# Side-chain replacements in a minibinder against a tautomerase family enzyme

The target was a 4-oxalocrotonate tautomerase family enzyme from Eubacteriales, possibly one domain of the full protein. Its site consisted mostly of loops, bordered by a helix and a strand.

Target sequence: MPLIRIEMIKGKSSEYKKTLLDSVHEGLEESIGIPDWDRFQRIIEIDREDFETSPEKTDDFMIIEITMFPGRTKEQKKTLIETVTKKLTSSLSIRPEDVFIVINEPSDENWGMAGKQRQV

Starting sequence of the 91-residue minibinder: SDEDRDRGRNYTREDVLELIRLFEQRGDRLMEYFRENPDDEGLRRMFERTARRFERFYRKVQRGEGSDQELSREIRRLMRSVNMIYVFLFE

Computed backbone of the complex, before any changes:
Amino acid sequence: MPLIRIEMIKGKSSEYKKTLLDSVHEGLEESIGIPDWDRFQRIIEIDREDFETSPEKTDDFMIIEITMFPGRTKEQKKTLIETVTKKLTSSLSIRPEDVFIVINEPSDENWGMAGKQRQV
Amino acid sequence: SDEDRDRGRNYTREDVLELIRLFEQRGDRLMEYFRENPDDEGLRRMFERTARRFERFYRKVQRGEGSDQELSREIRRLMRSVNMIYVFLFE
């Protein structure tokens, strides 16, 4: 049940964004075995003037935050990062330098659903 | 742009039946959990709503109703909902 937030610059087409969401999820499927239906993704589009980047980044720059339960190995997360990046660069014809991925693994006590704290 | 933002591929009816079995397996574990844990009312109500949607969906499948697209959209949403509760509690 990974939760995906994608921050990107406004201006891409609906078709581009559909391909983006599909490619990220395909990367999760192929790298860590997430089922195709286990999909919790959102895009946040930001005006160019409000999205501060470094000079070498392009208008294709995106930040992808992946939030999931703890327990995956360092090697699984490496494969996740590499696979998602490759899916995106191939499907969108963008550079890997424009893809910035952060993985968050909050400890169990930092998860709440329907008023219940997660307990392991 | 597609009129249905389902974000997934169409399943065959055989695939849908396999997902139904998976839903029932996870649902049975959740029912047992909520019998043993009556204070988790919020999660139980979430599950009960999902189970009612599943029952309506299951009857539709038994009657041979629904396009592959409709059934794929519905089972995908049901699996997402039941799995969210299941992995939160058990994994």

Every structure and binding outcome described here was computed, and none was measured. Each step began from the parent sequence, meaning the best design up to that point.

## Step 1: R to Y at position 7, M to L at position 79

In the binder's N-terminal loop, R7 lay against target K18, while M79 in helix 3 touched target W37. The double replacement was predicted to enhance affinity and became the parent sequence.

Y7 now rested on target R39 and L79 stayed on W37, although binder R76 lost its salt bridge to target D36. A ring may be a better neighbour for R39 than another positive charge, but either replacement could have supplied the gain.

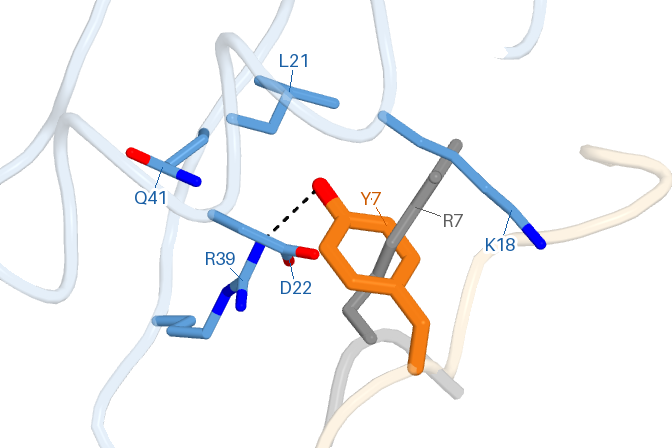
R to Y at position 7, with the old side chain gray, the new one orange, and target residues including K18 and R39 blue. In every panel, a dashed line is a polar contact in that particular model; the text counts only contacts that most of the models share.

## Step 2: Y to L at position 7, D to L at position 40

Binder Y7 touched target R39, and the loop residue D40 formed a salt bridge with target K116. For predicted binding, this pair was strongly detrimental.

L7 reached K18 and made a backbone hydrogen bond to R39. L40 still touched K116 but could not pair with its charge, and binder F88 and L89 both lost that lysine. Disruption around K116 was a plausible cause, though the missing ring may also have mattered.

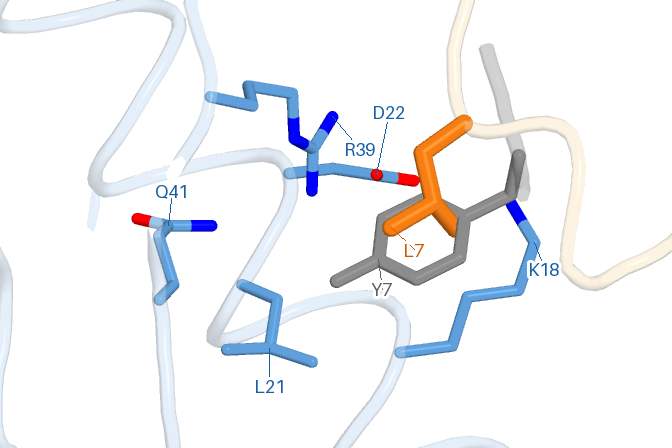
Y to L at position 7, near target K18, D22 and R39.

## Step 3: L to W at position 89

L89, at the end of the binder's helix 3, leaned on target K116. The computed call on tryptophan was much worse.

W89 spread across target K116, R118 and Q119, but binder F88 lost K116 and Q117, and D40 no longer nestled against K116. The large ring apparently made its contacts at its neighbours' expense.

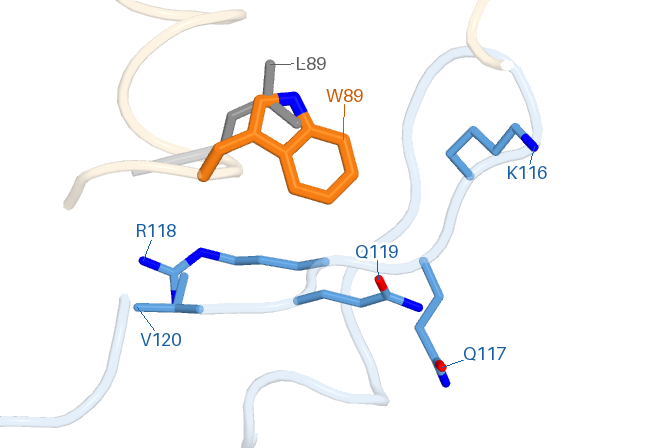
L to W at position 89, beside target K116 through V120.

## Step 4: Y to W at position 7

Binder Y7 had target R39 as its partner. Following this replacement, the binder was expected to bind more tightly, and it became the parent sequence.

W7 touched both target W37 and R39, and binder R5 gained a hydrogen bond to target S14. The broader indole probably bridged the aromatic and the arginine, helping to seat the loop.

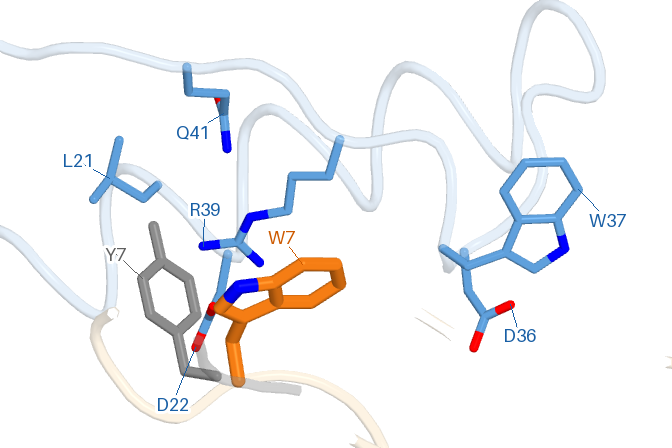
Y to W at position 7, with target D36, W37 and R39.

## Step 5: L to Y at position 22

L22, in the binder's helix 1, contacted target W37. With tyrosine introduced, predicted binding stayed about the same, so leucine was retained.

Y22 also met W37, suggesting that this position had room for a ring but drew no advantage from it.

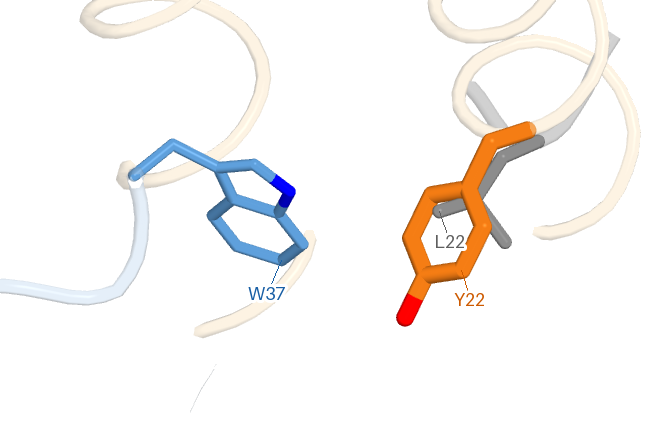
L to Y at position 22, beside target W37.

## Step 6: M to D at position 46, L to F at position 79

M46 in the binder's helix 2 lay against target M113, and L79 against target W37. The variant was modelled as sharply affinity-reducing.

D46 left M113 and only grazed target A114. F79 stayed on W37, while binder V87 lost its backbone hydrogen bond to target R118. Exchanging a hydrophobic contact for a carboxylate was probably costly, but this step alone could not separate the replacements.

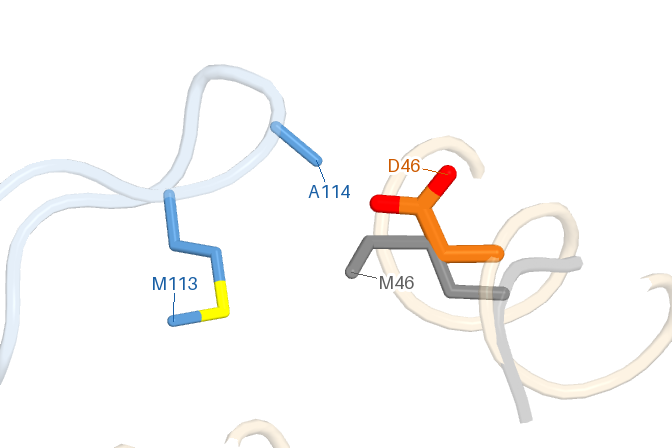
M to D at position 46, with target M113 and A114.

## Step 7: G to M at position 42, R to M at position 76

G42 in the binder's helix 2 scarcely reached target A114, and R76 in helix 3 rested on target W37. In the prediction, the pair was highly detrimental to binding.

Both methionines kept those contacts, and binder R9 gained a salt bridge to target E29. However, binder W7 left W37, and the hydrogen bonds from binder R5 to target S14 and from binder R80 to the target's R39 backbone disappeared. These scattered changes suggested a shifted fit, attributable to neither replacement alone.

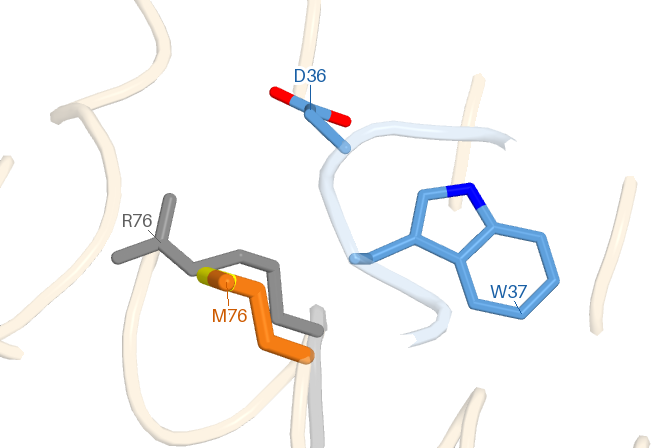
R to M at position 76, near target D36 and W37.

## Step 8: L to F at position 79

Binder L79, which touched target W37, was now replaced on its own. The computed call was worse.

F79 still met W37, so the contacts did not explain the loss. The drop was smaller than in step 6, implying that aspartate at position 46 had added harm there.

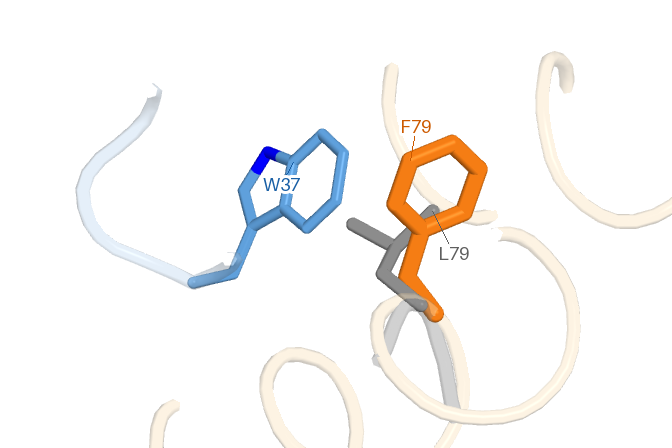
L to F at position 79, beside target W37.

## Step 9: L to A at position 79

The same leucine against target W37 was shortened to alanine. The resulting binder was expected to bind less tightly.

A79 still touched W37, binder F23 joined it, and R76 regained its salt bridge to target D36. With both a larger and a smaller side chain faring worse, leucine seemed to offer a suitable size and shape.

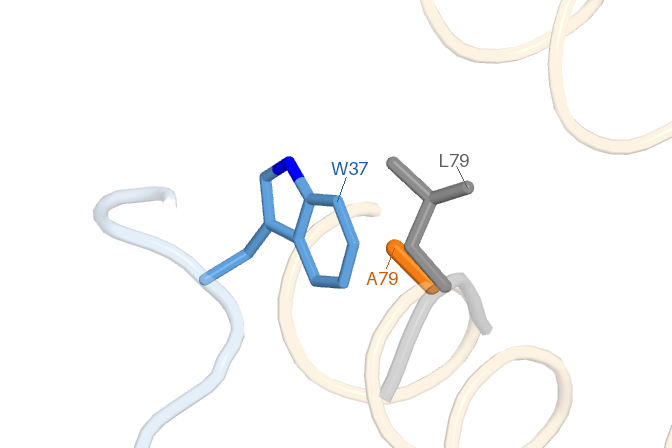
L to A at position 79, beside target W37.

## Step 10: L to F at position 43, I to V at position 85

L43 in the binder's helix 2 sat among target M113, A114 and K116, while I85 in helix 3 just brushed M113. With both replacements introduced, predicted binding weakened.

The new residues kept the same partners, but binder M46 lost M113, and R5 lost target K18 and a hydrogen bond to S14. The phenyl ring may have crowded M46, although the valine could have contributed too.

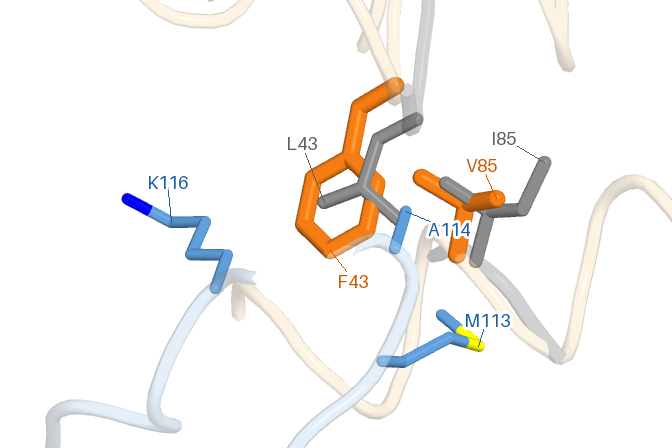
L to F at position 43 and I to V at position 85, with target M113, A114 and K116.

## Step 11: Y to L at position 11

Y11, in the binder's N-terminal loop, lay against target D36 and hydrogen-bonded to it. The replacement was predicted to reduce affinity greatly.

L11 found no lasting contact, and a restored salt bridge from binder R76 to D36 did not compensate. Tyrosine probably anchored the loop through its reach and its hydroxyl, which suits a carboxylate partner.

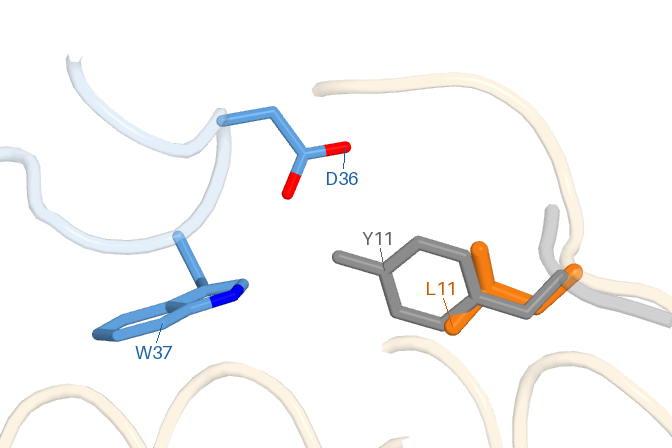
Y to L at position 11, near target D36 and W37.

## Step 12: W to Y at position 7, G to M at position 42

Binder W7 spanned target W37 and R39, and G42 lay at the fringe of target A114. As far as modelled binding went, the pair was detrimental.

Y7 held only R39, and M42 remained marginal. Binder L43 lost A114, and the R5 and R80 hydrogen bonds lost in step 7 vanished again. Undoing step 4 could account for the decline, leaving the methionine's share uncertain.

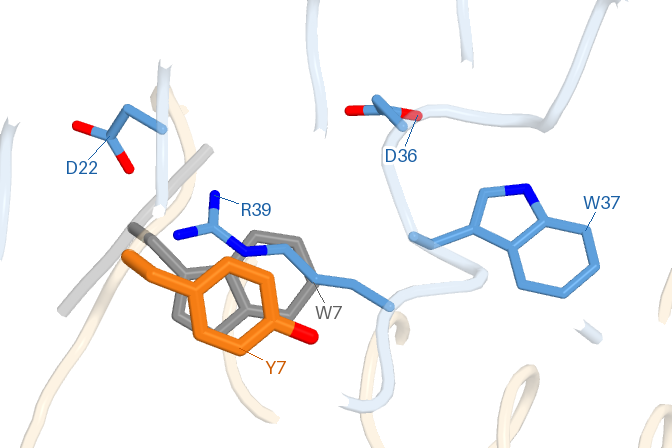
W to Y at position 7, with target D36, W37 and R39.

## Step 13: E to K at position 91

The binder's terminal residue, E91, made a backbone hydrogen bond to target R118. The computed call was no real difference, and glutamate stayed.

K91 made the same bond. A contact through the main chain was presumably indifferent to the reversal of side-chain charge.

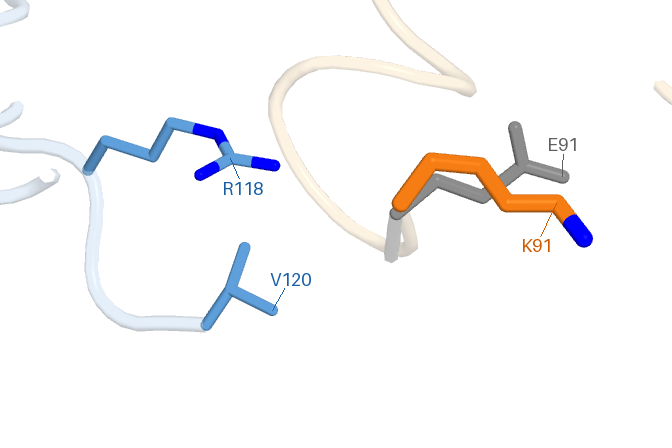
E to K at position 91, near target R118 and V120.

## Step 14: L to I at position 89, E to M at position 91

Binder L89 touched target K116, and E91 bonded through its backbone to target R118. After these replacements, the binder was expected to hold the target less tightly.

M91 preserved the bond, whereas I89 left K116 and only skimmed target Q119. Since position 91 had tolerated lysine, the beta-branched isoleucine was the likelier cause, though it was not tested alone.

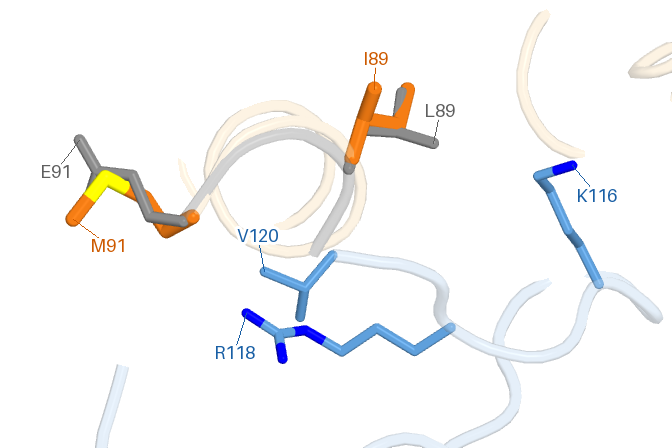
L to I at position 89 and E to M at position 91, with target K116, R118 and V120.

## Step 15: R to L at position 5, F to Y at position 88

The binder's loop residue R5 hydrogen-bonded to target S14 and touched K18. F88 in helix 3 lay against target W111 through M113 and K116 through R118. With both replaced, modelled binding weakened.

L5 had no stable partner. Y88 added target F69 and hydrogen bonds to the target loop's backbone, but no longer packed against K116. Losing R5 may have outweighed those gains, or burying a hydroxyl may have carried its own cost.

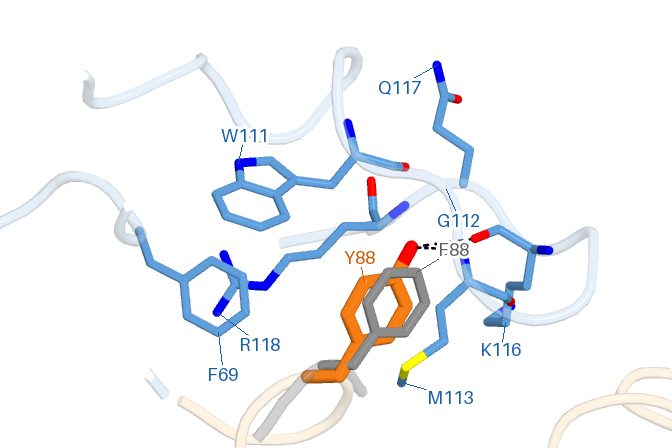
F to Y at position 88, among target F69, W111, M113, K116 and R118.

## Step 16: L to Y at position 79, M to F at position 84

In the binder's helix 3, L79 touched target W37, and M84 touched target M1, F40 and M113. The variant was computed to be affinity-reducing.

Both rings kept those partners, but binder V87 lost its backbone hydrogen bond to target R118. Extra bulk may have displaced the helix. That would agree with step 8, while leaving the effect at position 84 unresolved.

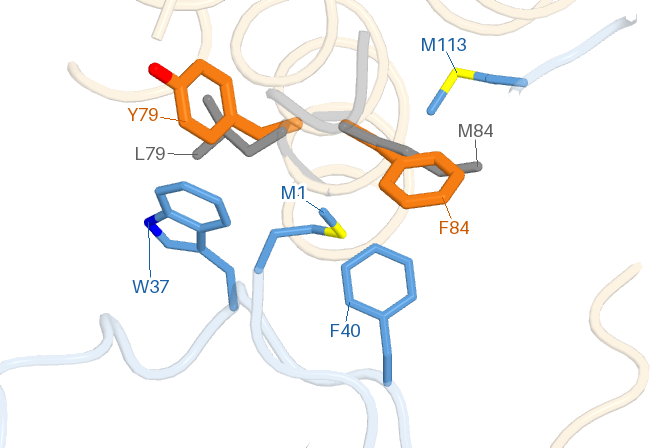
L to Y at position 79 and M to F at position 84, with target M1, W37, F40 and M113.

## Step 17: R to M at position 9, L to P at position 19

Binder R9 in the loop made only glancing contact with target D36, as did L19 in helix 1 with target W37. For predicted binding, the pair was severely detrimental.

Neither new residue held a contact. Binder R5 lost target K18 and a hydrogen bond to S14, and W7 lost target R39. Proline lacks the amide hydrogen a helix uses, so it may have distorted helix 1 and the preceding loop, although its effect was not isolated.

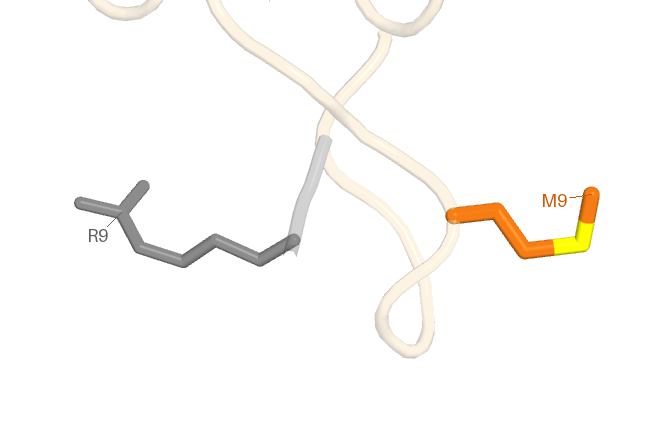
R to M at position 9, with the old binder laid onto the new pose and no target residue close enough to draw.

## The resulting design

The best design came from step 4. It carried R to W at position 7 and M to L at position 79, had a confidently modelled interface, and was predicted to bind better than the start.

Final sequence: SDEDRDWGRNYTREDVLELIRLFEQRGDRLMEYFRENPDDEGLRRMFERTARRFERFYRKVQRGEGSDQELSREIRRLLRSVNMIYVFLFE

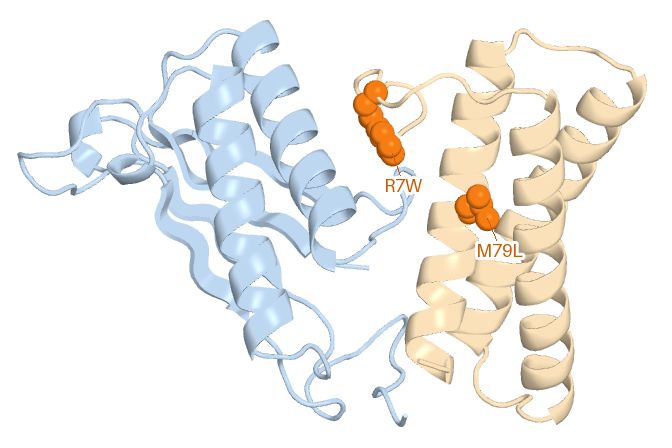
The final complex, with the target pale blue, the binder pale orange, and side chains that differ from the start as orange spheres.

## What this target wants from a binder

Around target D36, W37 and R39, the predictions favored a broad aromatic at binder position 7, a hydrogen-bonding tyrosine at 11 and a medium-sized aliphatic, leucine, at 79. Arginines at binder positions 5 and 76 also appeared worth keeping, though that evidence came from paired replacements.

Along the target loop from W111 to R118, they favored leucine at binder position 89. Paired replacements further supported an acidic D40 facing target K116, and hydrophobic L43, M46, M84 and F88 on the binder. Positions 22 and 91 tolerated tyrosine and lysine respectively.

The predictions argued against a ring or alanine at 79, tryptophan at 89 and, less directly, a negative charge at 46 or proline in helix 1. They favored preserving the existing fit, since several variants gained a salt bridge or hydrogen bond and still had weaker predicted binding.